The target is the endonuclease ALBA3 from Plasmodium falciparum.

Target sequence: MASTEEVSQERSENSIQVSMTKKPTFYARIGKRMFTGNEEKNPFDEVIITGLGNATKIAIGAASIMEKEDIGQIVKVQTAYFSSDRINRRIPKITIVLKKHPDFVAN

Starting minibinder sequence: GPPELSDAELKKQIKKFKPGDFAAIIILFPKALGLGAEPEYDLTKKQFKLLAKFMDAINDGDEKEAFRIAKKAQ

This is the structural model for those sequences.
């Protein structure tokens, strides 16, 4: 039970929720770092990029950069509505899952 | 599945998109392709690439290119 909860949190740690305040290249670099890892964190095998509302453009851009630069491969793209218990509206969302590119080379 | 939009209907939908209104594109893009208006939709890699190009065309105000992309995606 505790291991399952820890795994769920680690999957959240491989998630990048983008915003309109940063460029797609910023998030592509975060995704690359997630695939690379460091002394404190093991590399992730997949990265999840999400964008809400107009930030969907940034999410699409970040994932596109990661694929163009052979950092990751897009394996799933889903559009949906995000909703909250307290919000009386729905917000469009995109979720993009990338696996590490076969030719990925960490710096 | 849902029928494809006619050329006239597709042009009408494209005119409704404004530069920077990416939220509207995400929700309406499957509908413009005739895919139905479900709360969740999985895009193919081809549809993803066309969506990205479509957003750029709309943001640039290039309605002809947006139409060409949407037709290719149908």
């Amino acid at each position: 039970m505790a291991s399952t909860e820890e795994v769920s949190q680690e999957r959240s740690e491989n998630s990048i929720q983008v915003s309109m305040t940063k460029k797609p290249t910023f998030y592509a670099r975060i995704g690359k770092r997630m695939f690379t890892g460091n002394e404190e964190k093991n590399p992730f095998d997949e990265v999840i990029i999400t964008g809400l509302g107009n930030a969907t453009k940034i999410a699409i851009g970040a994932a596109s950069i990661m694929e163009k630069e052979d950092i990751g491969q897009i394996v799933k793209v889903q559009t949906a509505y995000f909703s909250s218990d307290r919000i009386n509206r729905r917000i469009p969302k995109i979720t993009i899952v990338l696996k590490k590119h076969p030719d990925f080379v960490a710096n | 599945g849902p029928p494809e939009l006619s050329d006239a209907e597709l042009k009408k939908q494209i005119k409704k998109f404004k530069p920077g209104d990416f939220a509207a594109i995400i929700i309406l893009f499957p509908k413009a392709l005739g895919l139905g208006a479900e709360p969740e939709y999985d895009l193919t890699k081809k549809q993803f690439k066309l969506l990205a190009k479509f957003m750029d065309a709309i943001n640039d105000g290039d309605e002809k290119e947006a139409f060409r992309i949407a037709k290719k995606a149908q």

Nothing here was measured experimentally; all structures and binding effects are computational predictions.

The first mutant, Phe22Thr + Lys45Thr, is expected to be a far weaker binder than the starting design. Originally, binder Phe22 lies against target Asn54 and Lys57, while binder Lys45 forms a salt bridge with target Glu67 and touches target Ile74. The mutant cannot be placed reliably on the target, so its contacts are unknown and the blame cannot be divided. The starting design remains the incumbent.

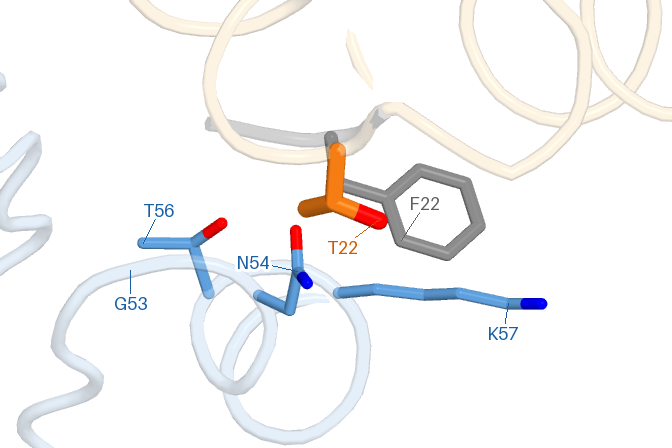
Phe22Thr near target Asn54 and Lys57, with the old side chain in gray, the new one in orange and target residues in blue. In every panel, a dashed line is a polar contact in that particular model; the discussion ignores those that don't recur across predictions.

Gly20His + Phe22Tyr + Pro39Leu + Glu40Phe leaves predicted binding about the same and is set aside. Binder Tyr22 and Leu39 preserve their predecessors' contacts, and Phe40 reaches beyond target Gln78 to Ser3, Glu6 and Ala80. Lost interactions, including the backbone hydrogen bond from binder position 20 to target Asn54, may offset this gain.

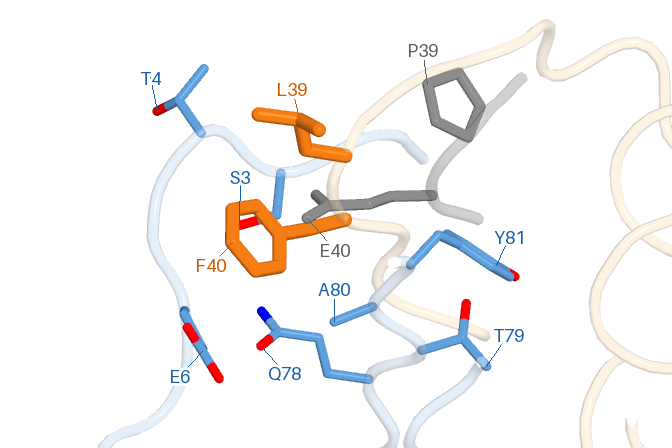
Glu40Phe and Pro39Leu beside target Ser3, Glu6, Gln78, Ala80 and Tyr81.

Asp42Glu is predicted to strengthen binding and becomes the incumbent. On the binder's strand, Asp42 hydrogen-bonds to target Gln78; the longer glutamate instead rests against target Lys76, while binder Glu40 takes over the bond to Gln78. Placing an acid near the lysine while keeping the glutamine paired plausibly accounts for the gain.

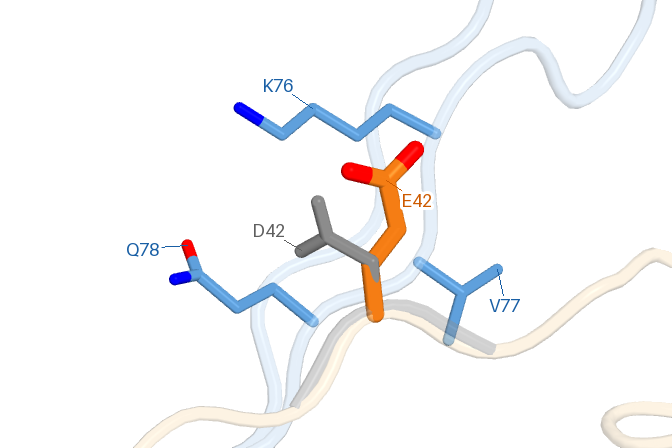
Asp42Glu with target Lys76, Val77 and Gln78.

Ile26Leu + Phe48Met underperforms the incumbent in silico. Binder Leu26 trades target Thr56 and Thr79 for Tyr81, and the binder shifts, losing its Phe22 backbone hydrogen bond to target Asn54. Binder Met48 still meets target Ile60, Ile74, Val77 and Ile96, although a flexible chain may fill this hydrophobic patch less well than a ring. Either mutation could be responsible.

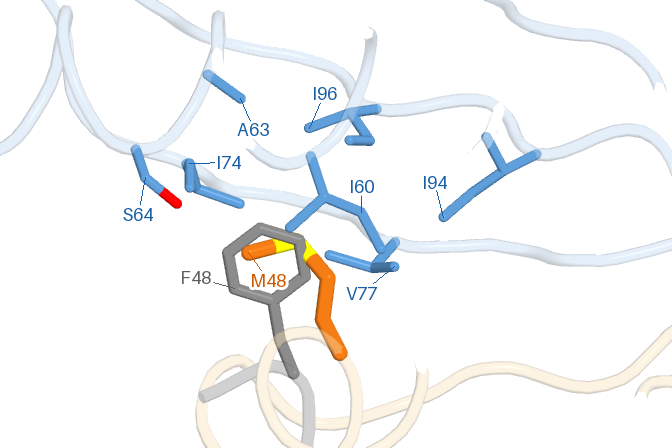
Phe48Met among target Ile60, Ile74, Val77 and Ile96.

Tyr41Ala is computed to be favorable and is carried forward. This binder strand residue pairs with target Thr79 through the backbone, and alanine maintains the pairing. The ring appears dispensable, but no new contact explains why removing it helps.

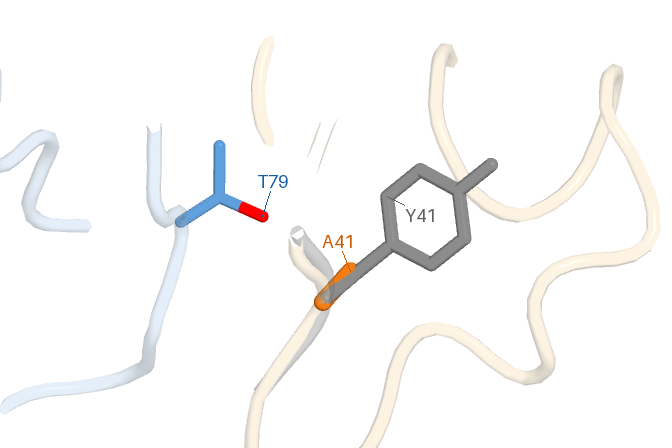
Tyr41Ala opposite target Thr79.

With Phe22Ala, predicted binding is essentially unchanged, and the incumbent stays. At the start of the binder's second helix, alanine keeps the backbone hydrogen bond to target Asn54 but does not reach target Lys57, which also loses its salt bridge with binder Asp56. The aromatic side chain seems to contribute little overall.

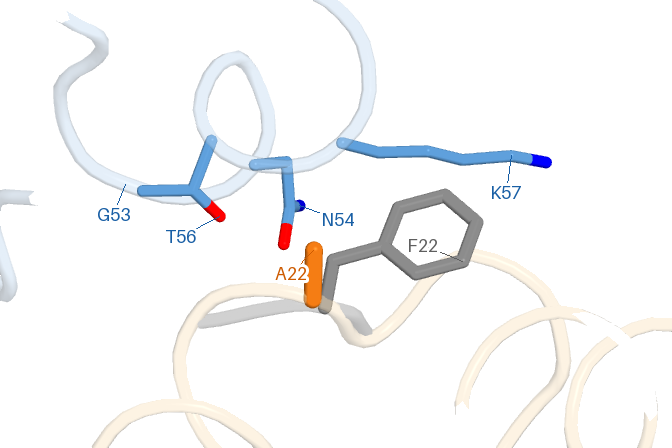
Phe22Ala next to target Asn54 and Lys57.

Asp21Gly + Leu43Tyr is computed to be neutral and is not kept. Binder position 21 only grazes target Asn54 either way. Binder Tyr43 retains the backbone pairing with target Val77 and adds contact with Thr79, suggesting that this strand position has room for a larger side chain.

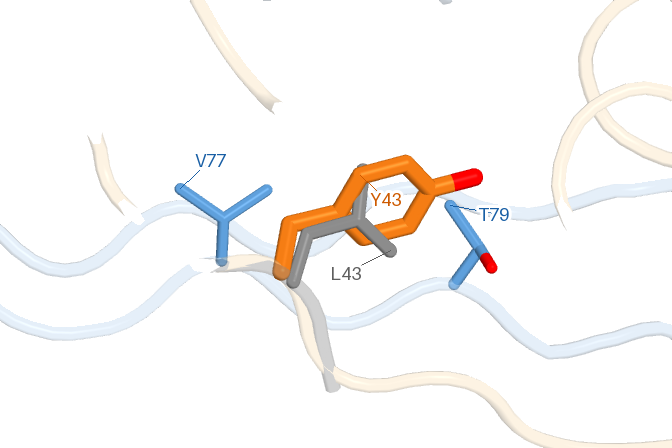
Leu43Tyr alongside target Val77 and Thr79.

Glu4Pro + Phe17Leu + Phe22Ala + Ile25Ser outperforms the incumbent in silico and replaces it. Binder positions 4, 17 and 25 have no persistent target contact before or after, and Ala22 keeps its backbone bond to target Asn54, while binder Gly20 loses its own. The contacts do not explain the gain. Since Phe22Ala alone was neutral, the other mutations or the combination may act through the binder's fold.

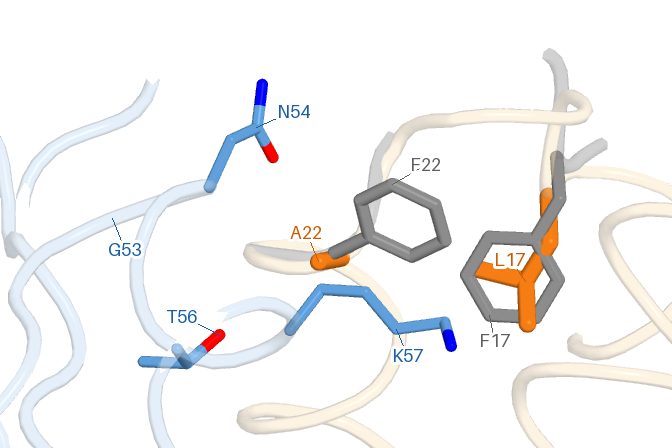
Phe22Ala and Phe17Leu, shown with target Gly53, Asn54, Thr56 and Lys57.

Ala37Asn + Asn59Asp is expected to be a slightly stronger binder, and both mutations are retained. Binder loop position 37 stays clear of the target. In the binder's third helix, Asn59 only brushes target Lys57, whereas Asp59 forms a salt bridge with it. That charge pairing is the likelier cause, although it is not tested alone.

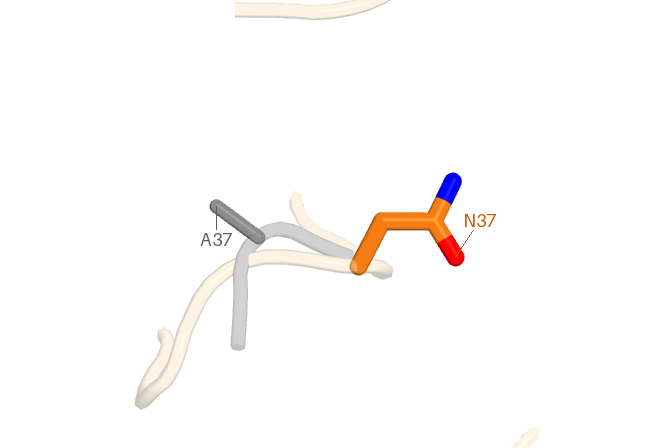
Ala37Asn, with no target residue near enough to be drawn.

Ile26Val + Glu40Val performs on a par with the incumbent in silico and is dropped. The smaller binder Val26 keeps target Thr56 and exchanges Thr79 and Pro92 for Ile94. Binder Val40 gives up the hydrogen bond to target Gln78, but binder Glu42 picks it up, which may compensate.

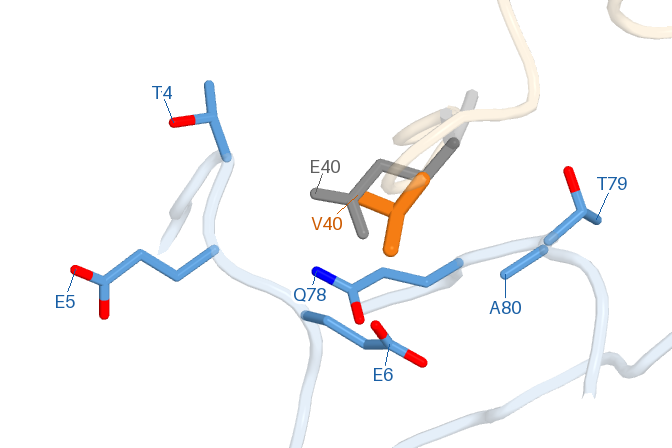
Glu40Val near target Glu6, Gln78 and Ala80.

For Ser25Ala + Ile26Val + Ile27Pro + Ala41Pro, no appreciable change in binding is predicted, so the incumbent stands. Binder Val26 retains only target Thr56, and binder Pro27 only target Pro92. Even with proline, binder position 41 pairs with the backbone of target Thr79, which may help the interface tolerate the thinner helix packing.

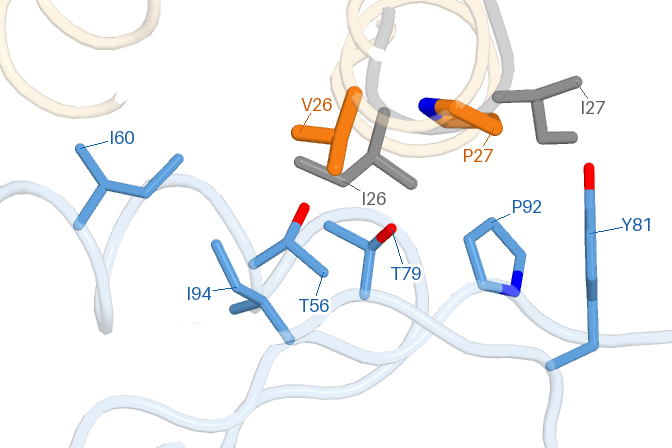
Ile26Val and Ile27Pro facing target Thr56, Thr79, Tyr81 and Pro92.

Glu42Trp + Leu51Tyr is predicted to weaken binding. Binder Trp42 lies against target Gln78 instead of Lys76, while binder Tyr51 touches target Ile60 as leucine did. The salt bridge from binder Asp56 to target Lys57 disappears. Removing the acid near Lys76 or pressing a bulkier, more polar residue against Ile60 could each be costly.

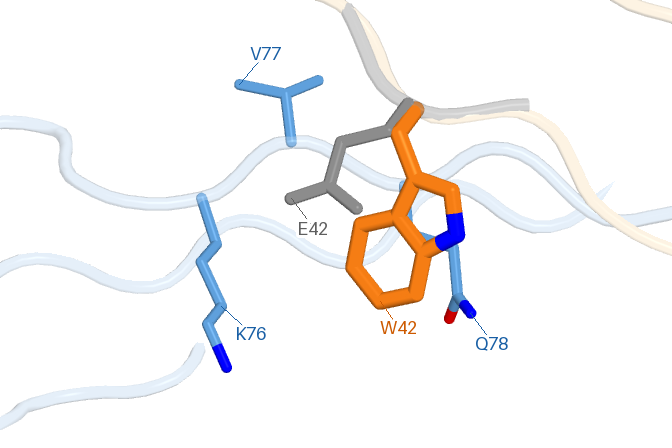
Glu42Trp beside target Lys76, Val77 and Gln78.

Ala22Pro + Arg68Lys is computed to be unfavorable. Binder Pro22 touches target Asn54 and Lys57 but loses the backbone hydrogen bond to Asn54, consistent with proline's lack of an amide hydrogen. Binder position 68 lies off the interface, making the proline the more probable, though unproven, cause.

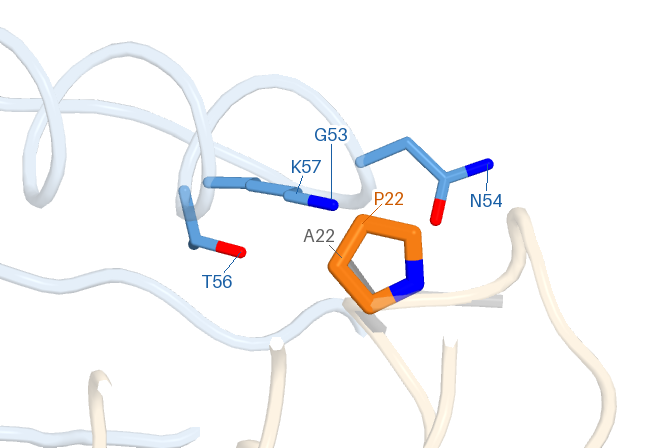
Ala22Pro with target Asn54 and Lys57.

In silico, Pro39Met + Ala41Tyr + Phe48Leu + Lys49Ile slightly underperforms. Binder Leu48 keeps target Ile60 and Val77 but falls short of Ile74 and Ile96, and binder position 49 loses a marginal contact with target Glu67. Binder Met39 and Tyr41 both engage target Tyr81, perhaps making up for some of the lost hydrophobic coverage.

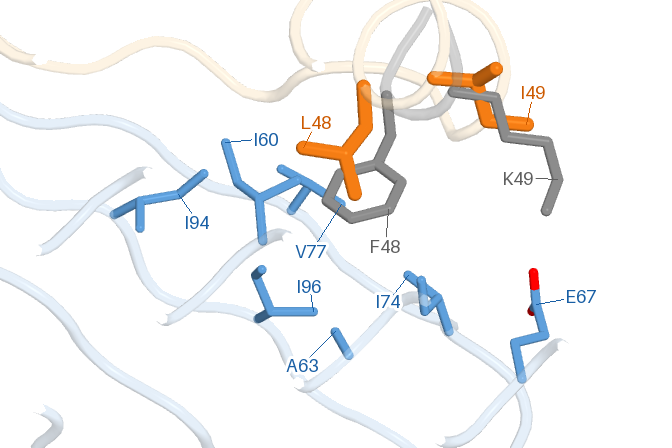
Phe48Leu and Lys49Ile near target Ile60, Glu67, Ile74, Val77 and Ile96.

Ile27Lys is expected to bind about as well as the incumbent and is not adopted. Like isoleucine, the binder's lysine rests on target Tyr81 and Pro92, presumably using the hydrocarbon portion of its side chain.

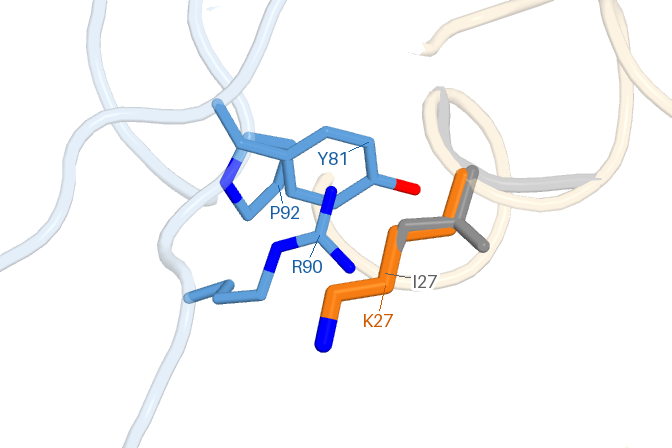
Ile27Lys next to target Tyr81, Arg90 and Pro92.

Ala22Thr is expected to be a weaker binder. Binder Thr22 keeps the backbone bond to target Asn54, adds side-chain hydrogen bonds to it and touches target Lys57, so the contacts alone do not account for the result. A β-branched residue may fit this helix start poorly, or the new bonds may not repay the cost of stripping water from the hydroxyl.

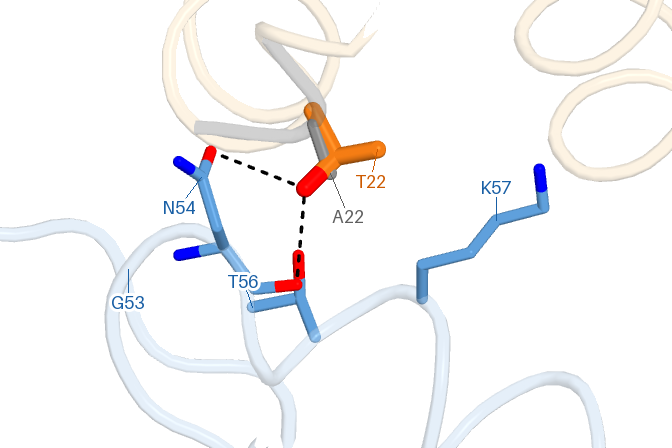
Ala22Thr beside target Gly53, Asn54 and Lys57.

Ile26His is predicted to weaken binding. Binder His26 keeps isoleucine's contacts with target Thr56, Thr79 and Pro92 and adds Ile94. The problem is therefore probably chemical, with a polar ring occupying a site lined by methyl groups and other nonpolar atoms.

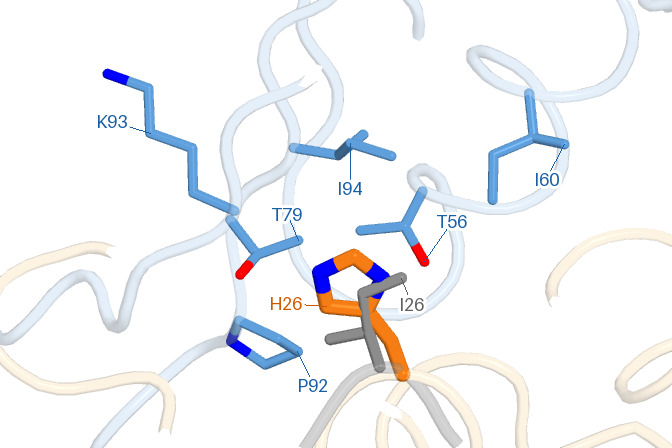
Ile26His among target Thr56, Thr79, Pro92 and Ile94.

Ile27Phe roughly ties with the incumbent in silico and is left out. The binder's new ring extends beyond target Tyr81 and Pro92 to Arg90 and Ile91. Earlier in the same helix, however, binder Ala22 releases target Asn54, so the extra packing may simply be traded against that anchor.

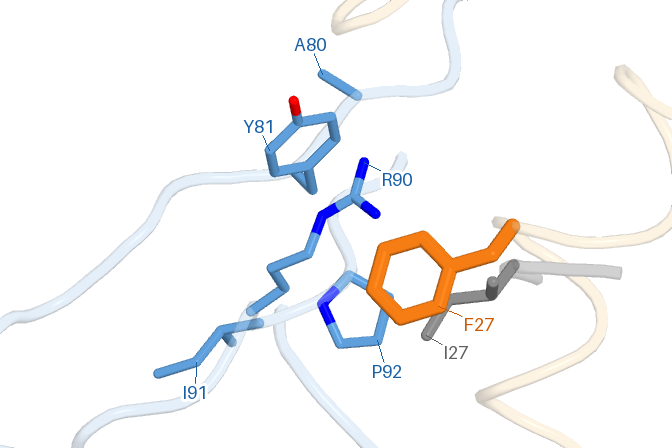
Ile27Phe with target Tyr81, Arg90, Ile91 and Pro92.

Lys12Ala + Asn37Asp + Glu38Ala + Met55Leu makes little computed difference, and the incumbent holds. Binder positions 12, 37 and 38 have at most a glancing target contact. Binder Leu55 stays against target Lys57 but loses Ile60, possibly balanced by a restored backbone bond from binder Gly20 to target Asn54.

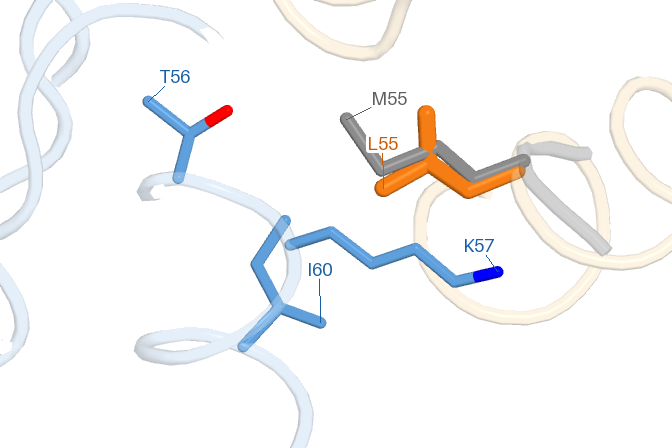
Met55Leu near target Thr56, Lys57 and Ile60.

The best design overall carries Glu4Pro + Phe17Leu + Phe22Ala + Ile25Ser + Ala37Asn + Tyr41Ala + Asp42Glu + Asn59Asp. It is expected to be a far stronger binder than the starting design, and its interface is modelled with confidence.

Final sequence: GPPPLSDAELKKQIKKLKPGDAAASIILFPKALGLGNEPEAELTKKQFKLLAKFMDAIDDGDEKEAFRIAKKAQ

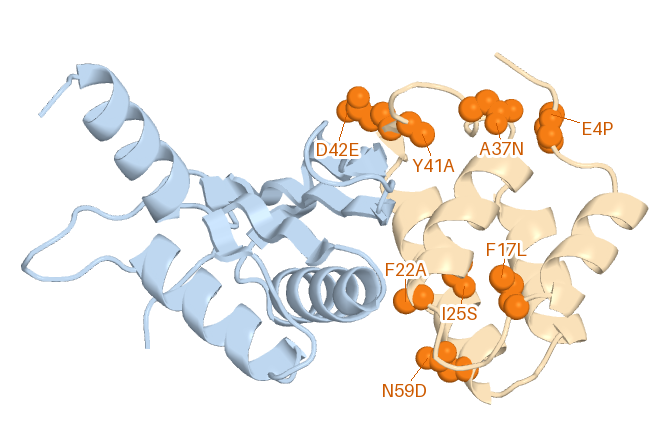
The whole final complex, with the target in pale blue, the binder in pale orange and side chains that differ from the start as orange spheres.

The predictions favor a binder that pairs a short strand with the target's strand and packs helices alongside it. Binder positions 41 and 43 bond through the backbone to target Thr79 and Val77, and alanine suffices at 41. Between them, glutamate is preferred to aspartate beside target Lys76. In the binder's third helix, Phe48 covers target Ile60, Ile74, Val77 and Ile96, supported by binder Leu51 and Met55. Complementary charges border this patch: binder Lys45 meets target Glu67, and binder Asp56 and Asp59 meet target Lys57.

In the binder's second helix, the predictions favor backbone hydrogen bonds from positions 22 and 23 to target Asn54, for which alanine is enough, and an aliphatic residue such as isoleucine at 26 against target Thr56, Thr79 and Pro92. Binder position 27 is permissive. The clearest things to avoid in the binder are threonine at 22 and histidine at 26. Proline at 22, leucine at 26, tryptophan at 42, tyrosine at 51 and nonaromatic replacements for Phe48 are also suspect, though they appear only alongside other mutations. Additional contacts do not by themselves bring stronger predicted binding.